# Reshaping a minibinder for a Bifidobacterium DUF3310 protein

The target was a DUF3310 domain-containing protein from Bifidobacterium.

Target sequence: MNKHWVNDPINSPDHYTRSHPGMECIDLTVDTSFCMGNAIKYLWRYHSKGRPVEDLEKARWYLCRCIERGERIAWTRQQRDMLSRLIGQAETVVDCPEYRVWRGIALGDLDSALYDLDQLIEQEENQ

Starting minibinder sequence: SRFIRVVAEKVFVMAIKPEPDYAKIKAFLEEKLEEIKDKNAEDAALIRGLIKIIEEGGSGSQEERNATQDALLEASQQIAQQ

Predicted structure:
């Protein structure tokens, strides 16, 4: 009697399209402005879509729109829990521009987030 | 000042966790208070305000813990954005 062992790595329950496993981008962008939601979307997915610099430039474009509009952000408790996973540990800020971008967004300090997003873009351009 | 903005940012990062380690946050703030208290009275007062939120915060019910967390996040956020 043949036992058929089916191992299908293509149908793994961990979807390759997710940039942050265990979290859904829509849960963070719900009830944000259109511009902030898009900035988050492109920042969320840049390392998974094959064109990271293009995605980061799109995130930058929308973040600039948020700054021009003078947007101020109030996060729900659920959104803060998600952000706490994106911003890293308190002591891990050096040479990690992505964490600094998320920290700026979480703090609502969008000018700082923009500065760090430009550092992240430069980092990705040099890869 | 840049000192207090960095302190507030680190408090924010520690406090945004679902169940913050308030003892660790308080110890960090006490260390920074000792560092600045004789150099900048305004920064020292801001740090004492953050410590006071922790010391006066409730820790029994989830509602009390949420209120303490919200207060600490709001205060640290306002300081960091100055």
């Amino acid at each position: 009697m043949n036992k058929h062992w089916v191992n299908d790595p293509i149908n793994s329950p961990d979807h390759y399209t997710r940039s942050h496993p265990g979290m859904e981008c829509i849960d963070l962008t719900v009830d944000t402005s259109f511009c902030m939601g898009n900035a988050i979307k492109y920042l969320w997915r840049y390392h998974s879509k094959g064109r990271p610099v293009e995605d980061l430039e799109k995130a930058r474009w929308y973040l600039c729109r948020c700054i021009e509009r003078g947007e101020r952000i109030a996060w729900t408790r659920q959104q803060r829990d998600m952000l706490s996973r994106l911003i890293g540990q308190a002591e891990t800020v050096v040479d990690c521009p992505e964490y600094r971008v998320w920290r700026g967004i979480a703090l609502g300090d969008l000018d700082s987030a923009l500065y760090d997003l430009d550092q992240l873009i430069e980092q990705e351009e040099n890869q | 000042s840049r000192f207090i903005r960095v302190v507030a940012e680190k408090v924010f990062v520690m406090a945004i966790k679902p169940e913050p380690d308030y003892a660790k946050i308080k110890a960090f703030l006490e260390e920074k208070l000792e560092e600045i208290k004789d150099k900048n009275a305004e920064d020292a007062a801001l740090i004492r305000g953050l410590i006071k939120i922790i010391e006066e915060g409730g820790s029994g019910s989830q509602e009390e813990r949420n209120a303490t967390q919200d207060a600490l996040l709001e205060a640290s956020q306002q300081i960091a954005q100055q």

All structures and binding effects described here were predicted by computation, and none was measured.

## Helix 1, its adjoining loop and helix 4

In the first trial, the predicted change in binding for p.Ile16Glu with p.Pro18Glu was a large decrease. Binder Ile16, in helix 1, had rested against target Arg80 and Ser84, while the binder's loop residue Pro18 grazed target Asp81 and Ser84. The variant could not be placed reliably on the target, so its contacts were unknown. The starting sequence remained the working design, the basis for each new variant and comparison.

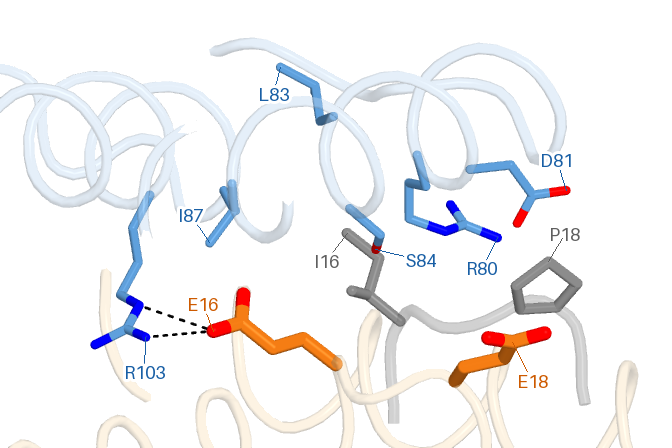
p.Ile16Glu and p.Pro18Glu, with old side chains in gray, new ones in orange and target residues, including Arg80, Asp81 and Ser84, in blue. Each close-up shows one of several predicted models, with close polar atoms joined by dashes; the text counts only contacts that most of the models share.

Predicted binding after p.Ile16Met, p.Pro18Val and p.Ala80Gly was much weaker. Binder Ala80, in helix 4, had lightly touched target Leu107 and Asp109. No dependable complex emerged. Glycine may have destabilized the helix, but its effect could not be separated from the others.

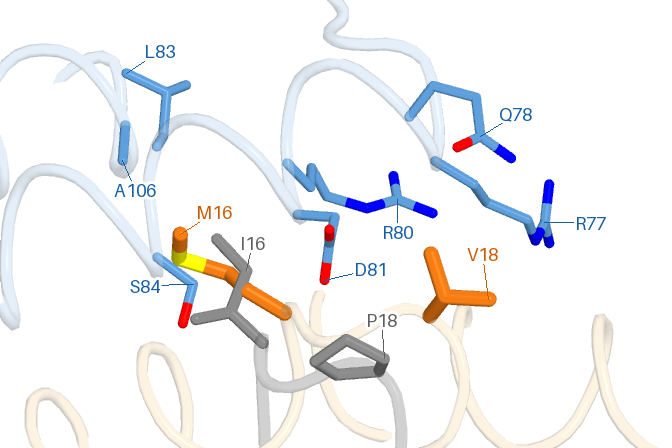
p.Ile16Met and p.Pro18Val near target Arg80, Asp81 and Ser84.

The variant carrying p.Gln77Asn and p.Gln81Ala was modelled to bind far worse. Both helix 4 glutamines had hydrogen-bonded to the backbone of target Leu107. The replacements may have lacked the reach or the polar group to do so, although the variant's placement was too uncertain to tell.

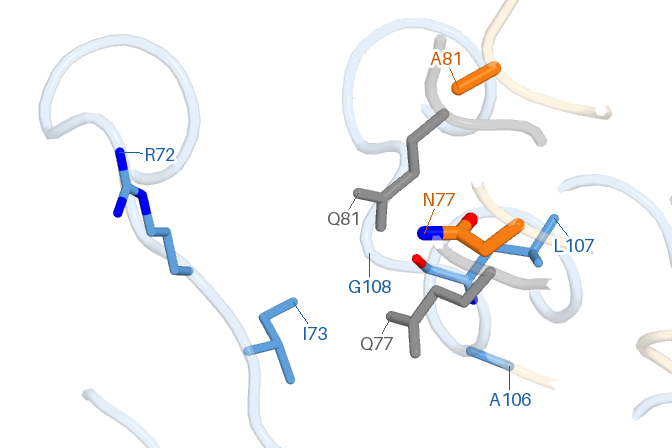
p.Gln77Asn and p.Gln81Ala with target Ala106, Leu107 and Gly108.

With p.Phe12His and p.Lys17Arg, computed affinity was far lower than that of the working design. Binder Phe12 had covered target Ala106 and Leu107, and binder Lys17 had hydrogen-bonded to the backbone of target Ser84. Polar histidine plausibly suited the nonpolar patch poorly, but no trustworthy binding mode was found, and neither substitution was tested alone.

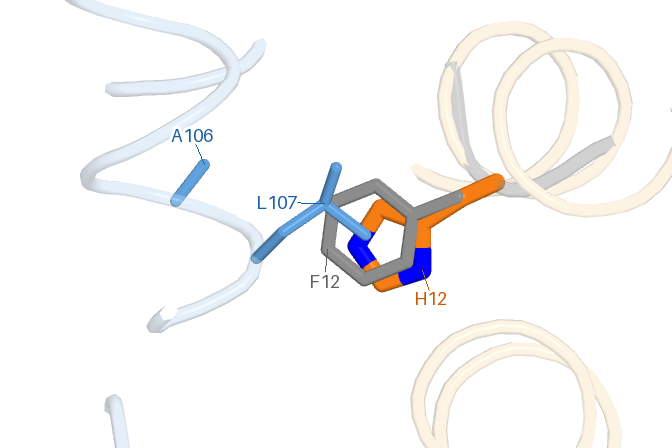
p.Phe12His, overlaid on the earlier design's pose, beside target Ala106 and Leu107.

Applied to helix 1, p.Arg5Tyr was predicted to be roughly neutral for binding. A salt bridge to target Asp109 became a hydrogen bond to the same residue, suggesting that a positive charge was not essential here. The working design kept Arg5.

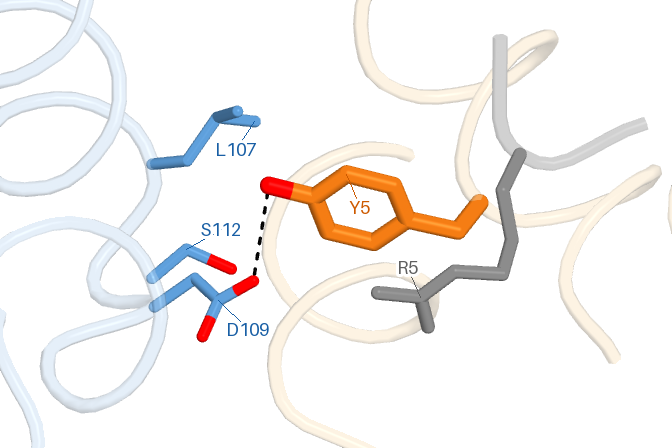
p.Arg5Tyr with target Leu107, Asp109 and Ser112.

Binding after p.Glu9Trp was expected to be greatly reduced. Binder Glu9 had lain against target Leu107, and the tryptophan touched both that residue and target Arg103. These contacts did not explain the loss, though the bulky, rigid ring may have been hard to accommodate.

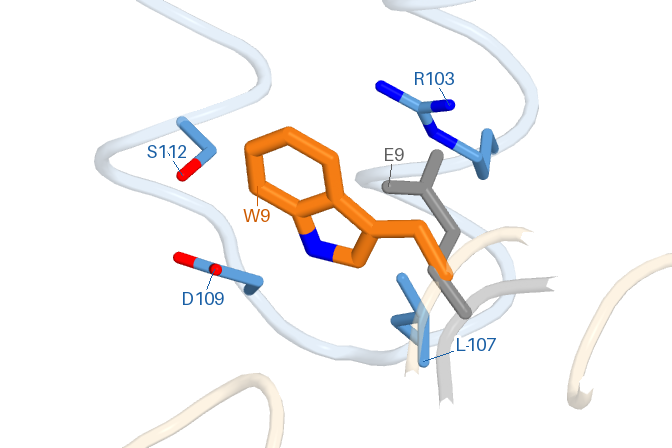
p.Glu9Trp beside target Arg103 and Leu107.

## Binder positions 81 and 16

For p.Gln81Asn, the computed change in binding was an increase, and the variant became the working design. Binder Asn81 kept the hydrogen bond to the backbone of target Leu107, so the contacts offered no clear reason for the gain. Asparagine is one methylene shorter and may have given up less flexibility to form that bond.

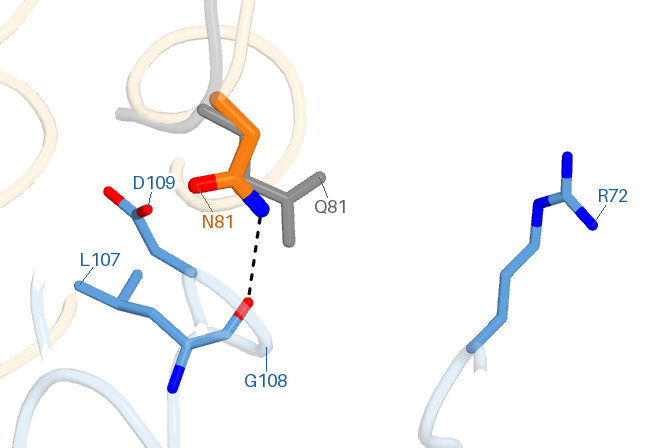
p.Gln81Asn with target Leu107, Gly108 and Asp109.

Modelled binding after p.Ile16Val and p.Asn81Phe was far weaker. Valine shortened the side chain that had met target Arg80 and Ser84, and phenylalanine removed the amide that had bonded to target Leu107. The variant had no reliable position on the target, and either substitution could have been responsible.

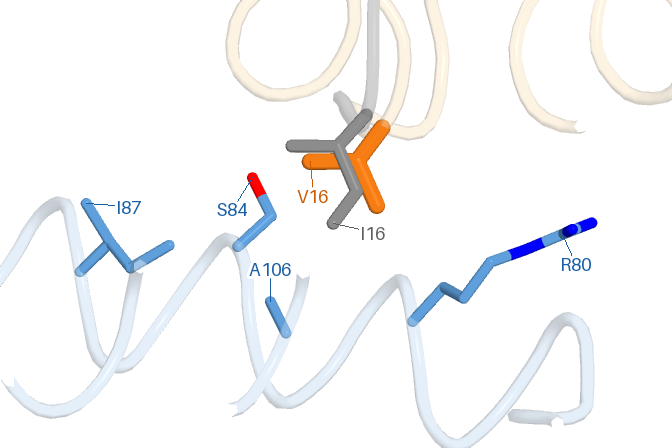
p.Ile16Val near target Arg80, Ser84 and Ile87.

The p.Ile16Leu variant was predicted to bind better and was carried forward. Binder Leu16 retained contact with target Arg80 and Ser84 and also reached target Leu83, while binder Pro18 settled against target Asp81. Leucine is the same size as isoleucine but branches farther from the backbone, so the gain probably came from a shape better matched to the target helix.

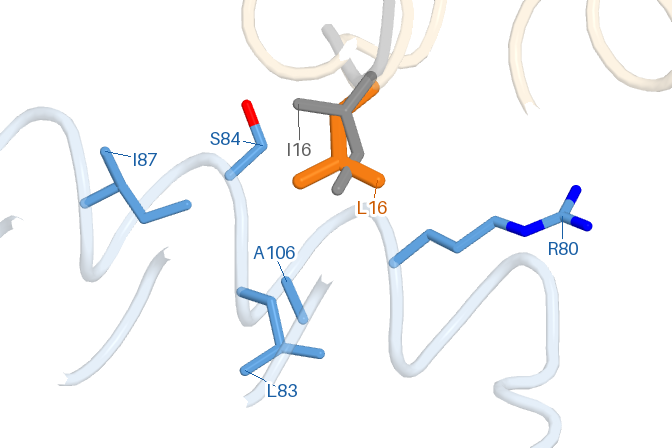
p.Ile16Leu with target Arg80, Leu83 and Ser84.

## The binding face of helix 4

With p.Glu9Asp, p.Asp70Ile and p.Ala80Ser, expected affinity fell far below that of the working design. In that design, binder Glu9 now formed a salt bridge with target Arg103 while lying near the like-charged target Asp109. Binder Asp70 paired with target Arg77 and Arg80, and binder Ala80 skimmed target Leu107. The variant gave no credible complex, and losing the charge of binder Asp70 was one plausible cause.

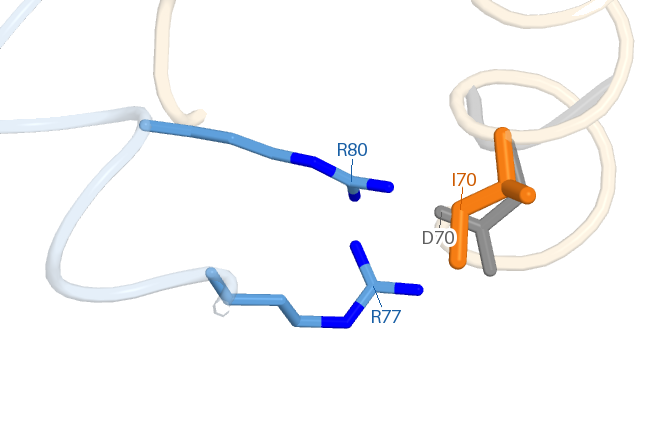
p.Asp70Ile, superimposed on the earlier design's pose, with target Arg77 and Arg80.

On its own, p.Leu73Met was predicted to be detrimental to binding. Both side chains leaned on target Arg80, leaving the difference unexplained by contacts. Branched leucine may have fitted the arginine's hydrocarbon stem better than the more flexible methionine.

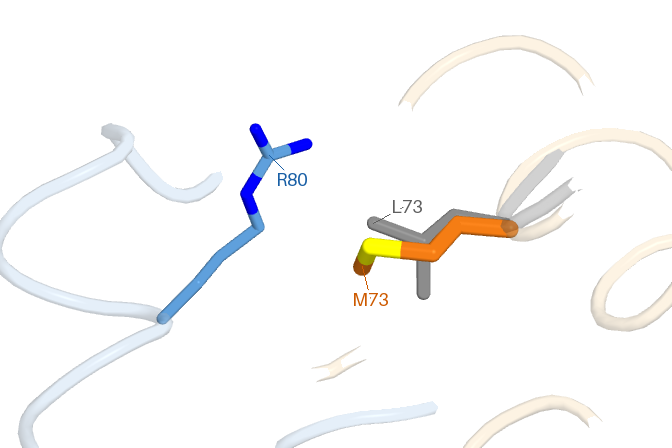
p.Leu73Met beside target Arg80.

Binding after p.Val6Glu and p.Ala80Val was computed to improve, and both entered the working design. Binder position 6 made no lasting target contact with either side chain. Binder Val80, however, sat against target Leu107, which alanine had only brushed. Added hydrophobic contact was the likelier explanation, although no variant isolated it.

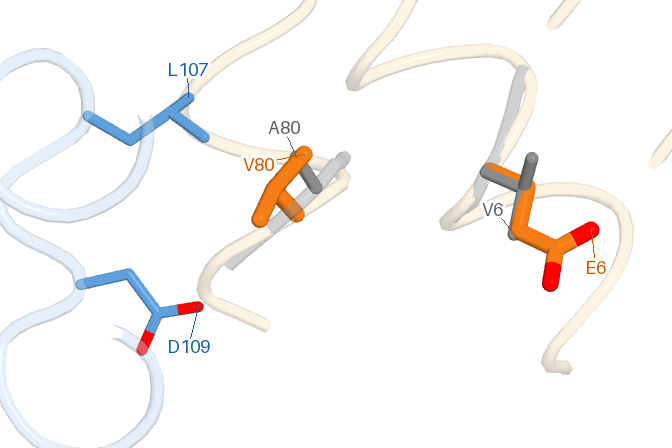
p.Ala80Val and p.Val6Glu, shown with target Leu107 and Asp109.

The predicted effect of p.Asp70Thr was a decrease in binding. The aspartate's salt bridges to target Arg77 and Arg80 gave way to glancing contact from threonine. This single substitution gave the most direct evidence that these arginines favored a negatively charged partner.

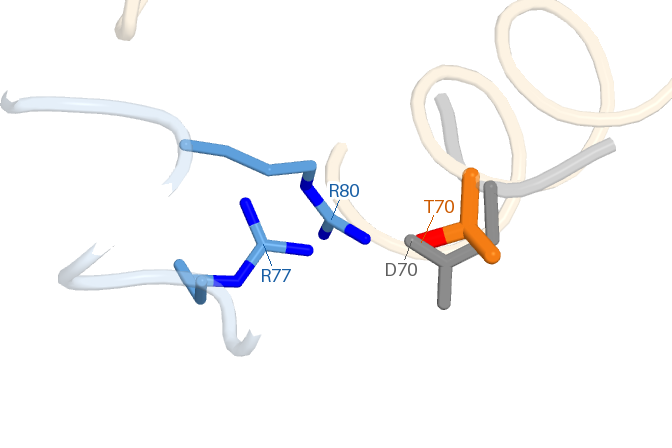
p.Asp70Thr with target Arg77 and Arg80.

## The target's arginines and the Leu107 patch

Computed binding after p.Glu9Arg and p.Glu56Ala was about the same, and the pair was not adopted. Binder Arg9 lay against target Arg103, replacing a salt bridge with contact between like charges, and binder Arg5 lost a hydrogen bond it had acquired with target Ser112. Binder position 56, in helix 3, had no persistent target contact before or after. Packing between the arginines may have offset their repulsion.

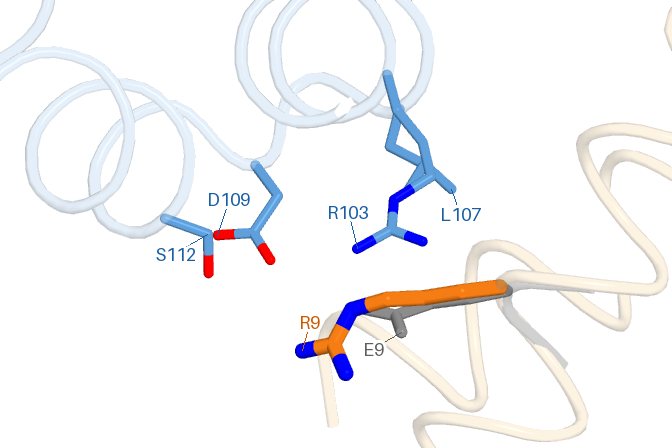
p.Glu9Arg with target Arg103, Asp109 and Ser112.

The variant combining p.Arg5Gln, p.Val13Ser and p.Gln69Arg was modelled to bind much worse. Binder position 5 lost its links to target Asp109 and Ser112. Binder Val13 had rested on target Arg103, whereas serine only grazed it and target Ile87. Binder position 69 traded a hydrogen bond with target Arg77 for a salt bridge with target Asp81, bringing positive charge close to target Arg77 and Arg80. Any of these changes could have contributed.

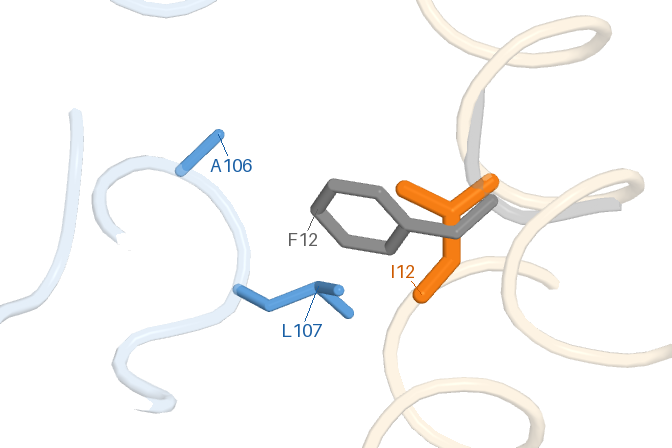
p.Phe12Ile, laid onto the earlier design's pose, with target Ala106 and Leu107.

Between the two trials just described came p.Phe12Ile, whose predicted affinity was far lower than that of the working design. The ring of binder Phe12 had spanned target Ala106 and Leu107, and with isoleucine the binder could not be positioned convincingly. Hydrophobic character alone was apparently insufficient here.

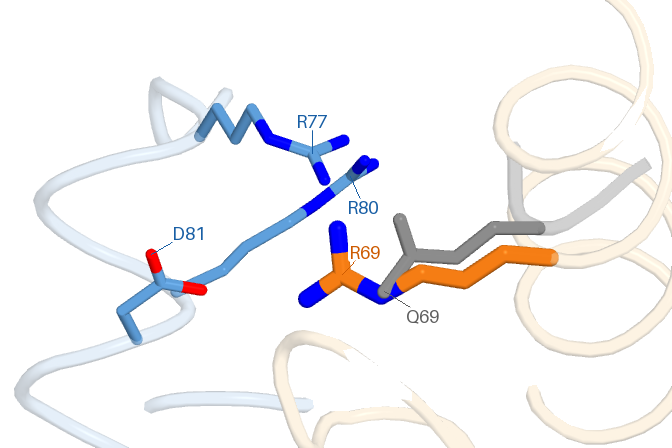
p.Gln69Arg with target Arg77, Arg80 and Asp81.

Applied to the working design, p.Phe12Ser was predicted to be highly detrimental. Serine still touched target Leu107 but no longer met target Ala106. Binder Leu16 also lost contact with target Leu83 and Ser84, although binder Asn66 gained a hydrogen bond to target Arg77. Together with the isoleucine result, this suggested that the large nonpolar ring helped seat helix 1.

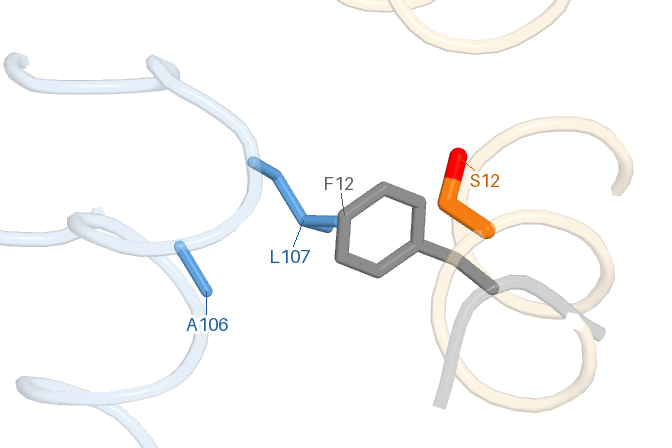
p.Phe12Ser beside target Ala106 and Leu107.

Binding after p.Lys17Leu and p.Asp70Tyr was expected to be sharply reduced. Binder Lys17 by then only brushed target Ser84, whereas binder Asp70 still paired with target Arg77 and Arg80. The variant's arrangement on the target was uncertain, but the result agreed with the other trials that removed this aspartate.

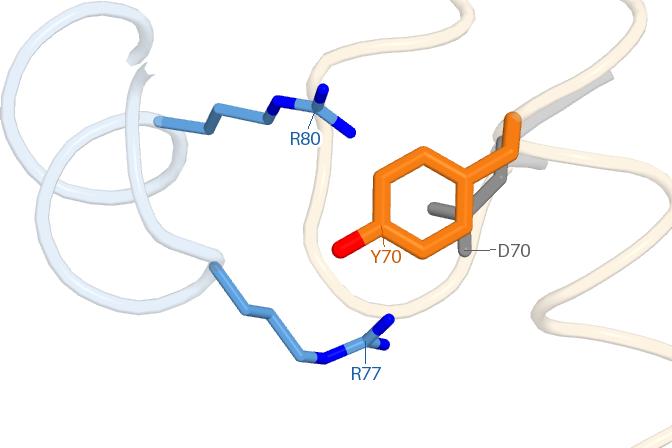
p.Asp70Tyr with target Arg77 and Arg80.

For p.Glu9Arg, p.Tyr22Phe and p.Asn81Leu, the predicted change in binding was an increase, and all three were kept. Binder Arg9 again lay against target Arg103 in place of the salt bridge, while binder position 22, in helix 2, made no sustained target contact. Binder Leu81 rested on target Asp109, giving up the hydrogen bond to the backbone of target Leu107, and binder Arg5 lost its bonds to target Asp109 and Ser112. With polar interactions lost, the contacts did not readily explain the gain, and no single substitution could be credited.

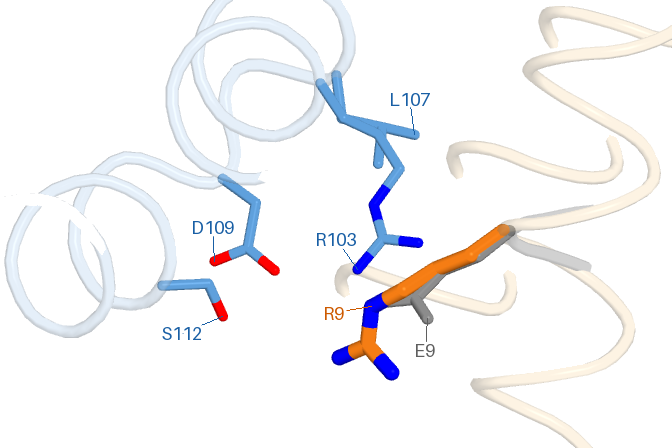
p.Glu9Arg with target Arg103, Leu107, Asp109 and Ser112.

## The interface as a whole

This last variant was the best overall, with a confidently modelled interface and far better predicted binding than the start. Relative to the starting sequence, it carried p.Val6Glu, p.Glu9Arg, p.Ile16Leu, p.Tyr22Phe, p.Ala80Val and p.Gln81Leu.

Final minibinder sequence: SRFIREVARKVFVMALKPEPDFAKIKAFLEEKLEEIKDKNAEDAALIRGLIKIIEEGGSGSQEERNATQDALLEASQQIVLQ

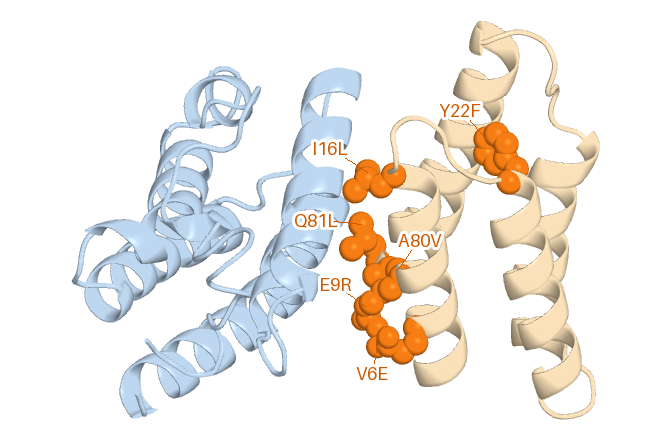
The whole final complex, with the target in pale blue, the binder in pale orange and side chains that differ from the start as orange spheres.

On binder helix 1, the predictions favored nonpolar side chains of particular shapes: phenylalanine at position 12 over target Ala106 and Leu107, and leucine at position 16 against target Arg80, Leu83 and Ser84. On helix 4, they favored aspartate at position 70 facing target Arg77 and Arg80, with leucine nearby at position 73.

Support was less direct for binder Val13 on target Arg103, binder Gln69 on target Arg77, and binder Gln77 and Val80 on target Leu107, because these positions changed only in combinations. Binder position 81 accepted a short amide or, alongside other substitutions, leucine. Binder position 5 tolerated tyrosine, and position 9 accommodated either charge.

The predictions argued against tryptophan at binder position 9, smaller side chains at 12, loss of the negative charge at 70 and methionine at 73. Overall, they favored a binder that fitted closely around target Leu107 and Leu83 while offering a carboxylate to target Arg77 and Arg80.